Client: The target is the sulfur carrier protein ThiS from Mogibacterium: MTAANKRIEGNRQIIKSIMKGGENLIKVNGKEIEYTSGMTVQDLVISLSYSTSCIAVERLGEIIPKKNYADTLINDGDKIEIVCLMGGG
My starting nanobody, numbered sequentially, is: QVQLQESGGGLVQAGDSLRLSCTTSGSPLSRYTIGWFRQAPGEEREFGASIYSDGRTNYADSVKGRFTISRDNAKNTVYLQMNSLKAEDTAVYYCAAVPLGTPLSEDPRLYWGQGTQVTVSS

The two are predicted to dock like this:
């Protein structure tokens, strides 16, 4: 195992100690990803480096208004679709 | 990039209390779950306590009932109140930060402070 892989595994174990069962398994644009819990929609879009001015976010089939990003919690099992609107049209 | 600074460590006697602080800069504390770890010489870092951005807490069995973690987002500070200290609590105490929405399947981001020494004499 490389030094980088050993560091990454060590960090994962430390994070699991901190979160202690607080990880969420969610689906983002069709990809299942394990995320740390306690985040809002705004936290998610920031973590993925989206500009909130150019996207739309759908959670479980419901469009989330931008004004609600900071107040909408993401839960275990959520299905999130993020569409970049830069293509216009 | 978040930066963490611990403070409040020192030399105390068994039975005493100490309060450690972990202050964030460069990024708001509200974006992080914070954990306190400790490391005695020759040992691995041991989890002590953590506090989610929403205020929920976790404790290791070895400190449960004696340590209390709390956060003040307005002051960008997390506190670890340590009561009924024992010689075995002697260690360097580190705070660590995990950003909200950290994916665990790749290279997860984890940020550390520099540590503060706590020494409990018996």
Where does it sit?

Consultant: Its framework, CDR1 and CDR2 meet the target helix bearing Ile14, Ile15, Ile18 and Met19. CDR3 covers that helix too and reaches target Glu34 to Thr36. Nothing here has been made or tested; structures and binding effects are all predictions.

Client: In the binder, Asn58 hydrogen-bonds to target Ile18's backbone and touches Lys20, while Leu110 rests on target Asn11, Ile14 and Ile15. Is p.Asn58Asp/p.Leu110Tyr worth synthesizing for tighter binding?

Consultant: No, predicted binding is far worse, with no reliable pose. Tyrosine may crowd the helix, though either edit could be responsible.

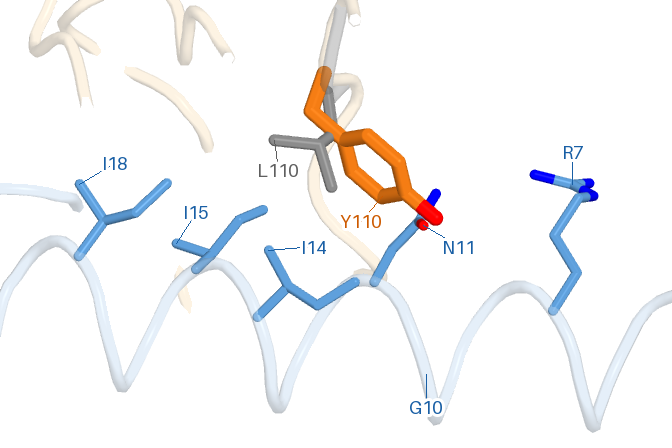
p.Leu110Tyr overlaid on the parent pose near target Asn11, Ile14 and Ile15, with the old side chain gray, the new orange and target residues blue. The close-ups each come from a single predicted structure, whose polar contacts are dashed; the text goes by what most predictions agree on, which may be fewer bonds.

Client: Gly101's backbone bonds to target Thr36, and Asp107 forms a salt bridge with target Arg7 beside Ile8. How would you classify p.Gly101Asn/p.Asp107Phe?

Consultant: Strongly detrimental in the model, which finds no dependable placement. Phenylalanine cannot pair with arginine's charge, which may contribute.

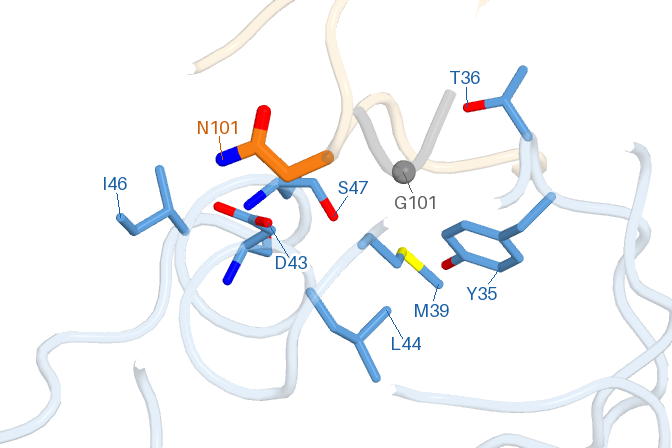
p.Gly101Asn overlaid on the parent pose near target Tyr35, Thr36 and Met39.

Client: Gly35 grazes target Ile18, and Thr102 hydrogen-bonds through its backbone to target Thr36. Would p.Gly35Tyr/p.Thr102Val leave binding unaffected?

Consultant: No, it is expected to drop sharply, and the pose is uncertain. Valine keeps threonine's shape without its hydroxyl, while tyrosine may need room that isn't there.

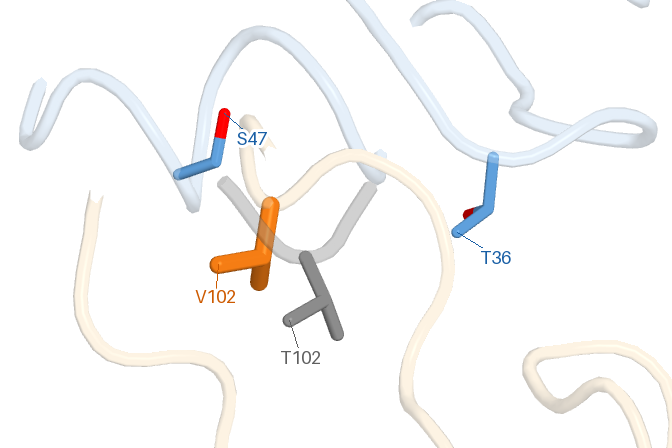
p.Thr102Val with target Thr36 and Ser47.

Client: Leu100 brushes target Thr36 to Met39 and Asp43; Pro108 lies against target Arg12 and Ile15. Would p.Leu100Trp/p.Pro108Trp be a step backward?

Consultant: Yes, a large predicted one, without a convincing complex. Two bulky rings may be more than CDR3 can accommodate here.

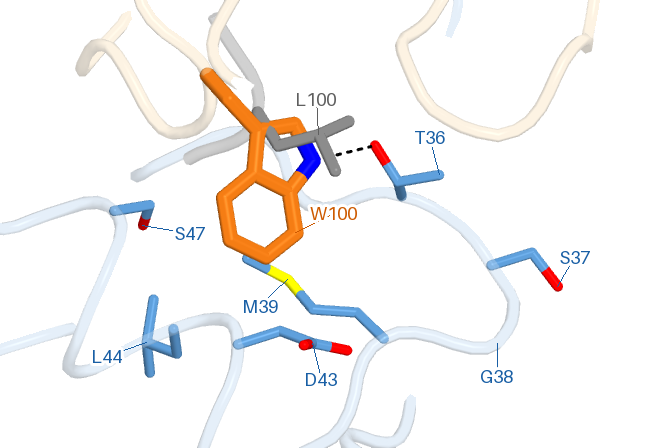
p.Leu100Trp with target Thr36 to Met39 and Asp43.

Client: Ser53 has no consistent partner, and Leu110 covers target Asn11, Ile14 and Ile15. Is p.Ser53Phe/p.Leu110Ala worth making?

Consultant: Likely so: predicted binding improves, and this mutant becomes the parent sequence. Phe53 lies on target Ser37 and Gly38, whereas Ala110 only skims the helix. CDR3 gains backbone bonds to target Thr36 and Asn11, though Asn58 loses its bond to Ile18. The ring covering a flat stretch of loop plausibly outweighs the lost packing, but neither edit is tested alone.

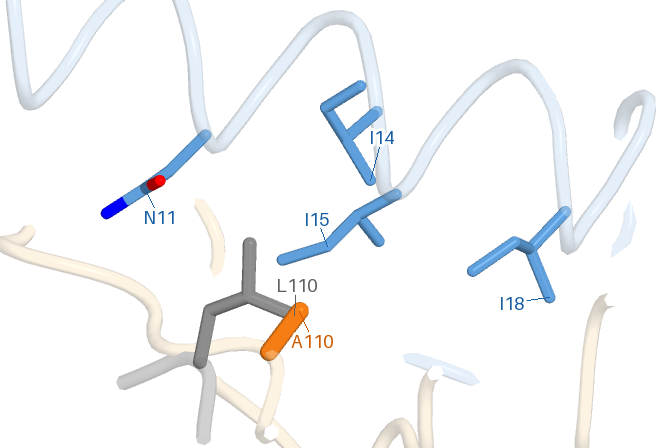
p.Leu110Ala with target Asn11, Ile14 and Ile15.

Client: Phe53 now covers target Ser37 and Gly38, and Ala96 just reaches target Ile18. Is p.Phe53Ser/p.Ala96Gly enhancing, neutral or detrimental?

Consultant: Severely detrimental by prediction, with no trustworthy pose. The ring's packing is gone, and glycine may loosen the base of CDR3.

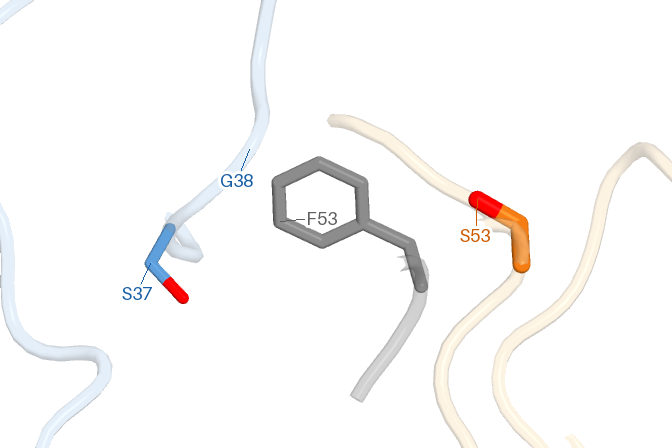
p.Phe53Ser with target Ser37 and Gly38.

Client: Pro99 and Thr102 both make backbone bonds to target Thr36. Is it true that p.Pro99Ser/p.Thr102Tyr leaves binding unchanged?

Consultant: No, computed binding falls steeply and the placement is unresolved. Backbone bonds depend on loop shape, which losing proline or replacing threonine could disturb.

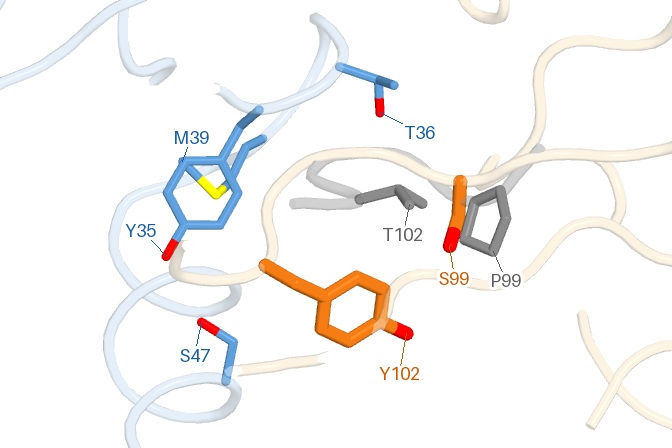
p.Pro99Ser/p.Thr102Tyr overlaid on the parent pose near target Tyr35, Thr36 and Met39.

Client: Phe53 sits on target Ser37 and Gly38. Pro108 touches target Arg12 and Ile15, and its backbone bonds to Asn11. Would p.Phe53Ser/p.Pro108Gly set the binder back?

Consultant: Yes, badly in the prediction, and no firm pose emerges. Both edits remove packing surface, and glycine probably makes the loop floppier.

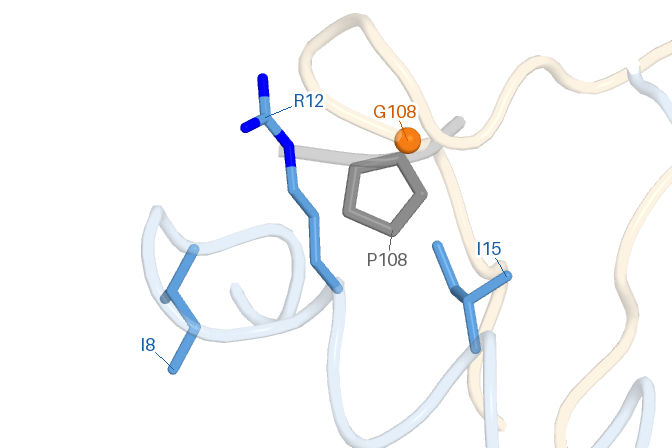
p.Pro108Gly with target Ile8, Arg12 and Ile15.

Client: Leu100 contacts target Gly38, and Pro103 target Tyr35. Should I synthesize p.Leu100Phe/p.Pro103Arg?

Consultant: No, it probably binds far worse; the model cannot place it confidently. A ring may fit poorly at 100, as might a charge at 103.

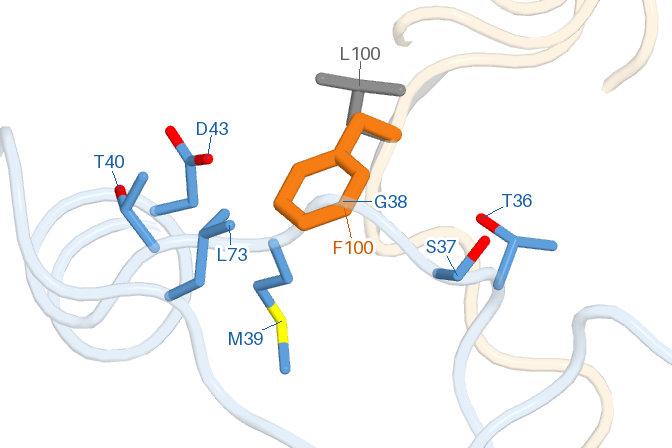
p.Leu100Phe overlaid on the parent pose near target Ser37, Gly38 and Met39.

Client: Thr33 touches target Met19, and Arg109 sits near the similarly charged target Arg7. How does p.Thr33Phe/p.Arg109Asp classify?

Consultant: As heavily detrimental in the prediction, with no credible pose. Charge reversal looks helpful on paper, so perhaps phenylalanine crowds the helix, or Arg109 has a role its contacts don't reveal.

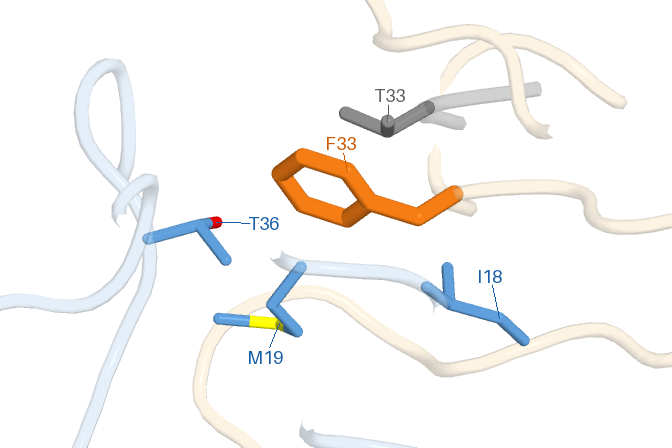
p.Thr33Phe with target Ile18, Met19 and Thr36.

Client: The backbones of Gly101 and Ser105 bond to target Thr36 and Arg12, respectively. Would binding be unaffected by p.Gly101Ala/p.Ser105Arg?

Consultant: Yes, essentially, in the model, so the parent sequence stays. The pose shifts: Ala101 meets target Met39 in place of bonding to Thr36, and Arg105 keeps the backbone bond. Binder Arg31 trades a salt bridge with target Asp43 for packing on Ile46. Gains and losses seem to cancel.

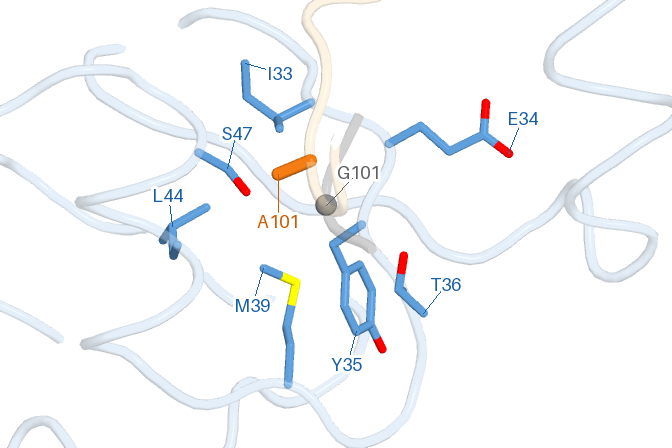
p.Gly101Ala with target Tyr35, Thr36 and Met39.

Client: With Phe53 on target Ser37 and Gly38, and Pro103 on target Tyr35, is p.Phe53Ser/p.Pro103Leu a step backward?

Consultant: Yes, modelled binding worsens. Ser53 hydrogen-bonds to target Thr36 and Leu103 reaches target Ile33 and Leu48, but Pro99's bond to Thr36 and Arg31's salt bridge disappear. Every mutant that removes Phe53 fares worse, suggesting the ring matters, although each carries a second edit.

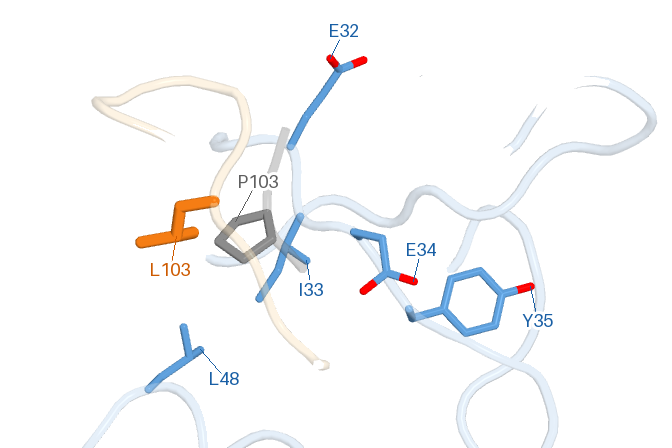
p.Pro103Leu with target Ile33, Tyr35 and Leu48.

Client: Tyr52 leans on target Met19 and bonds to its backbone; Val98 touches target Ile15, Ile18 and Thr36. Is p.Tyr52Met/p.Val98Ile worth synthesizing?

Consultant: Probably not; predicted binding looks unchanged, and I keep the parent sequence. Met52 retains the packing without the bond, Ile98 still meets both isoleucines, and Asn58 regains its bond to target Ile18. Preserved hydrophobic contact may explain the tolerance.

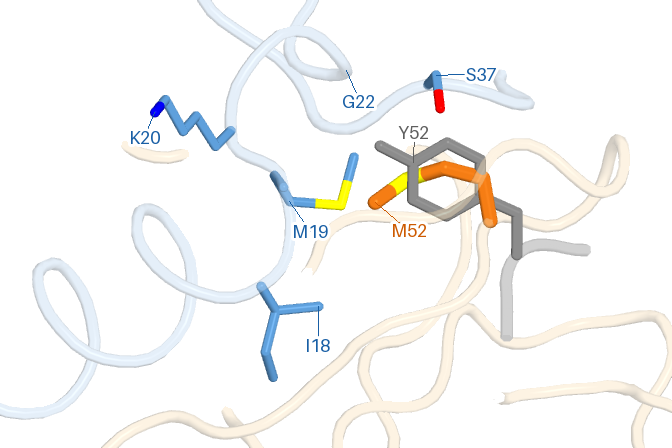
p.Tyr52Met with target Ile18, Met19 and Lys20.

Client: Asn58 lies against target Lys20, and Arg109 near target Arg7. Which class does p.Asn58Tyr/p.Arg109Met fall into?

Consultant: Detrimental, as computed. Tyr58 still meets Lys20, and Met109 sheds the like charge while grazing target Asn11 and Ile15. These contacts don't explain the decline.

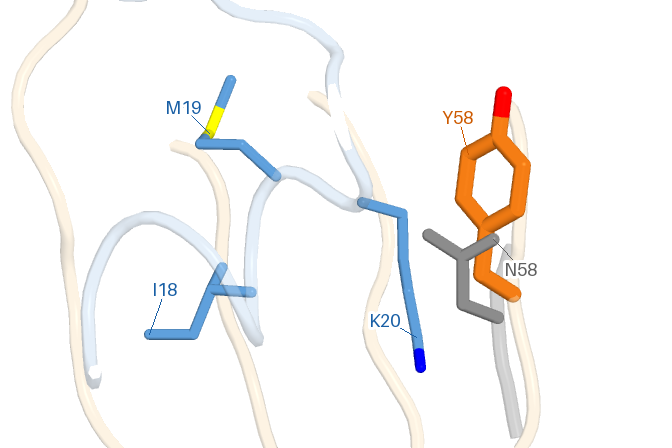
p.Asn58Tyr with target Ile18, Met19 and Lys20.

Client: Asn58 touches target Lys20, and Asp107 pairs with target Arg7 beside Ile8. Would p.Asn58Glu/p.Asp107Trp leave binding as it is?

Consultant: No, a large drop is predicted, with no settled pose. Any attraction between glutamate and Lys20 apparently cannot rescue a mutant lacking the Arg7 salt bridge.

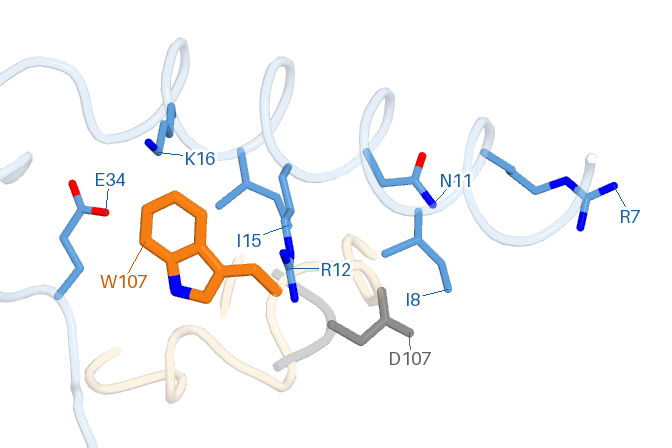
p.Asp107Trp with target Arg7, Ile8 and Arg12.

Client: Val98 contacts target Ile15, Ile18 and Thr36, while Asp107 holds target Arg7. Would p.Val98Thr/p.Asp107Ser lose ground?

Consultant: Yes, a great deal in the model, and the pose is unreliable. Small and large replacements of Asp107 both accompany steep losses, which points to its charge. Threonine also puts a hydroxyl against hydrophobic surface.

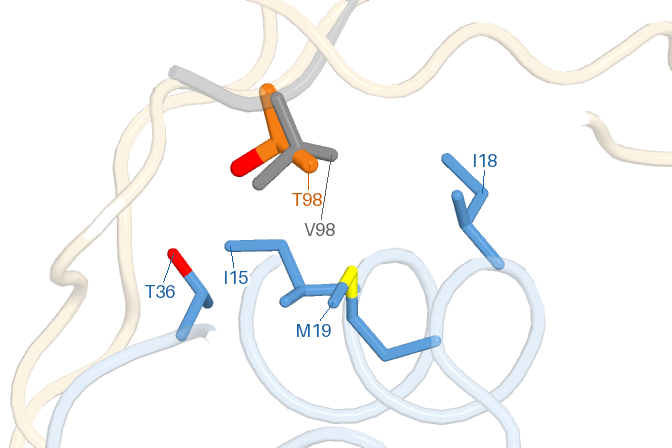
p.Val98Thr overlaid on the parent pose near target Ile15, Ile18 and Thr36.

Client: Pro103 rests on target Tyr35, and Ala110 skims target Ile14 and Ile15. Is p.Pro103Met/p.Ala110Ile worth making?

Consultant: Likely yes: predicted binding rises, and both edits enter the parent sequence. Met103 reaches target Ile33, Met39, Ser47 and Leu48, and Ile110 restores packing on target Asn11, Ile14 and Ile15. Asn58 bonds to target Ile18 again, though Arg31 loses its salt bridge. Fuller hydrophobic coverage is the probable reason, but the credit cannot be divided. Leucine at 103 reaches part of that patch in a weaker mutant, albeit without Phe53.

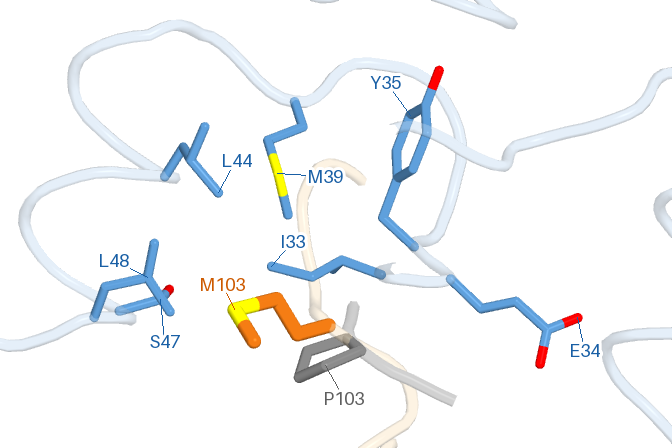
p.Pro103Met with target Ile33, Met39, Ser47 and Leu48.

Client: Which design is best overall?

Consultant: The one carrying p.Ser53Phe/p.Pro103Met/p.Leu110Ile. It is predicted to bind far better than the start, with moderate confidence in its interface: QVQLQESGGGLVQAGDSLRLSCTTSGSPLSRYTIGWFRQAPGEEREFGASIYFDGRTNYADSVKGRFTISRDNAKNTVYLQMNSLKAEDTAVYYCAAVPLGTMLSEDPRIYWGQGTQVTVSS

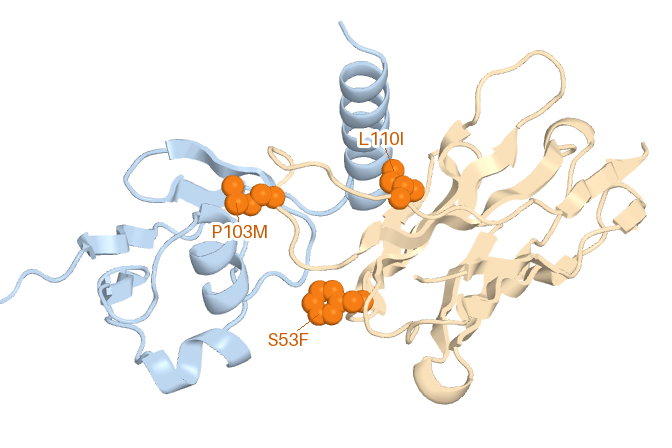
The final complex, with the target pale blue, the binder pale orange and side chains differing from the start as orange spheres.

Client: So what does this target want?

Consultant: The predictions favor hydrophobic cover for target Ile14, Ile15, Ile18 and Met19, supplied by binder Phe37, Phe47, Tyr52, Val98, Ile110 and Trp112. They favor a ring at binder 53 over target Ser37 and Gly38, and a flexible nonpolar chain at 103 reaching target Ile33, Met39 and Leu48. Binder 99 to 104 should keep its backbone bonds along target Glu34 to Ser37, with Asp107 facing target Arg7, and Pro108 and Asn58 retained.

They disfavor removing Phe53 or Asp107, adding glycine at binder 96 or 108, and placing bulky rings at 33, 35, 100, 102 or 108. All of this comes from paired edits, so each single-position preference remains an inference.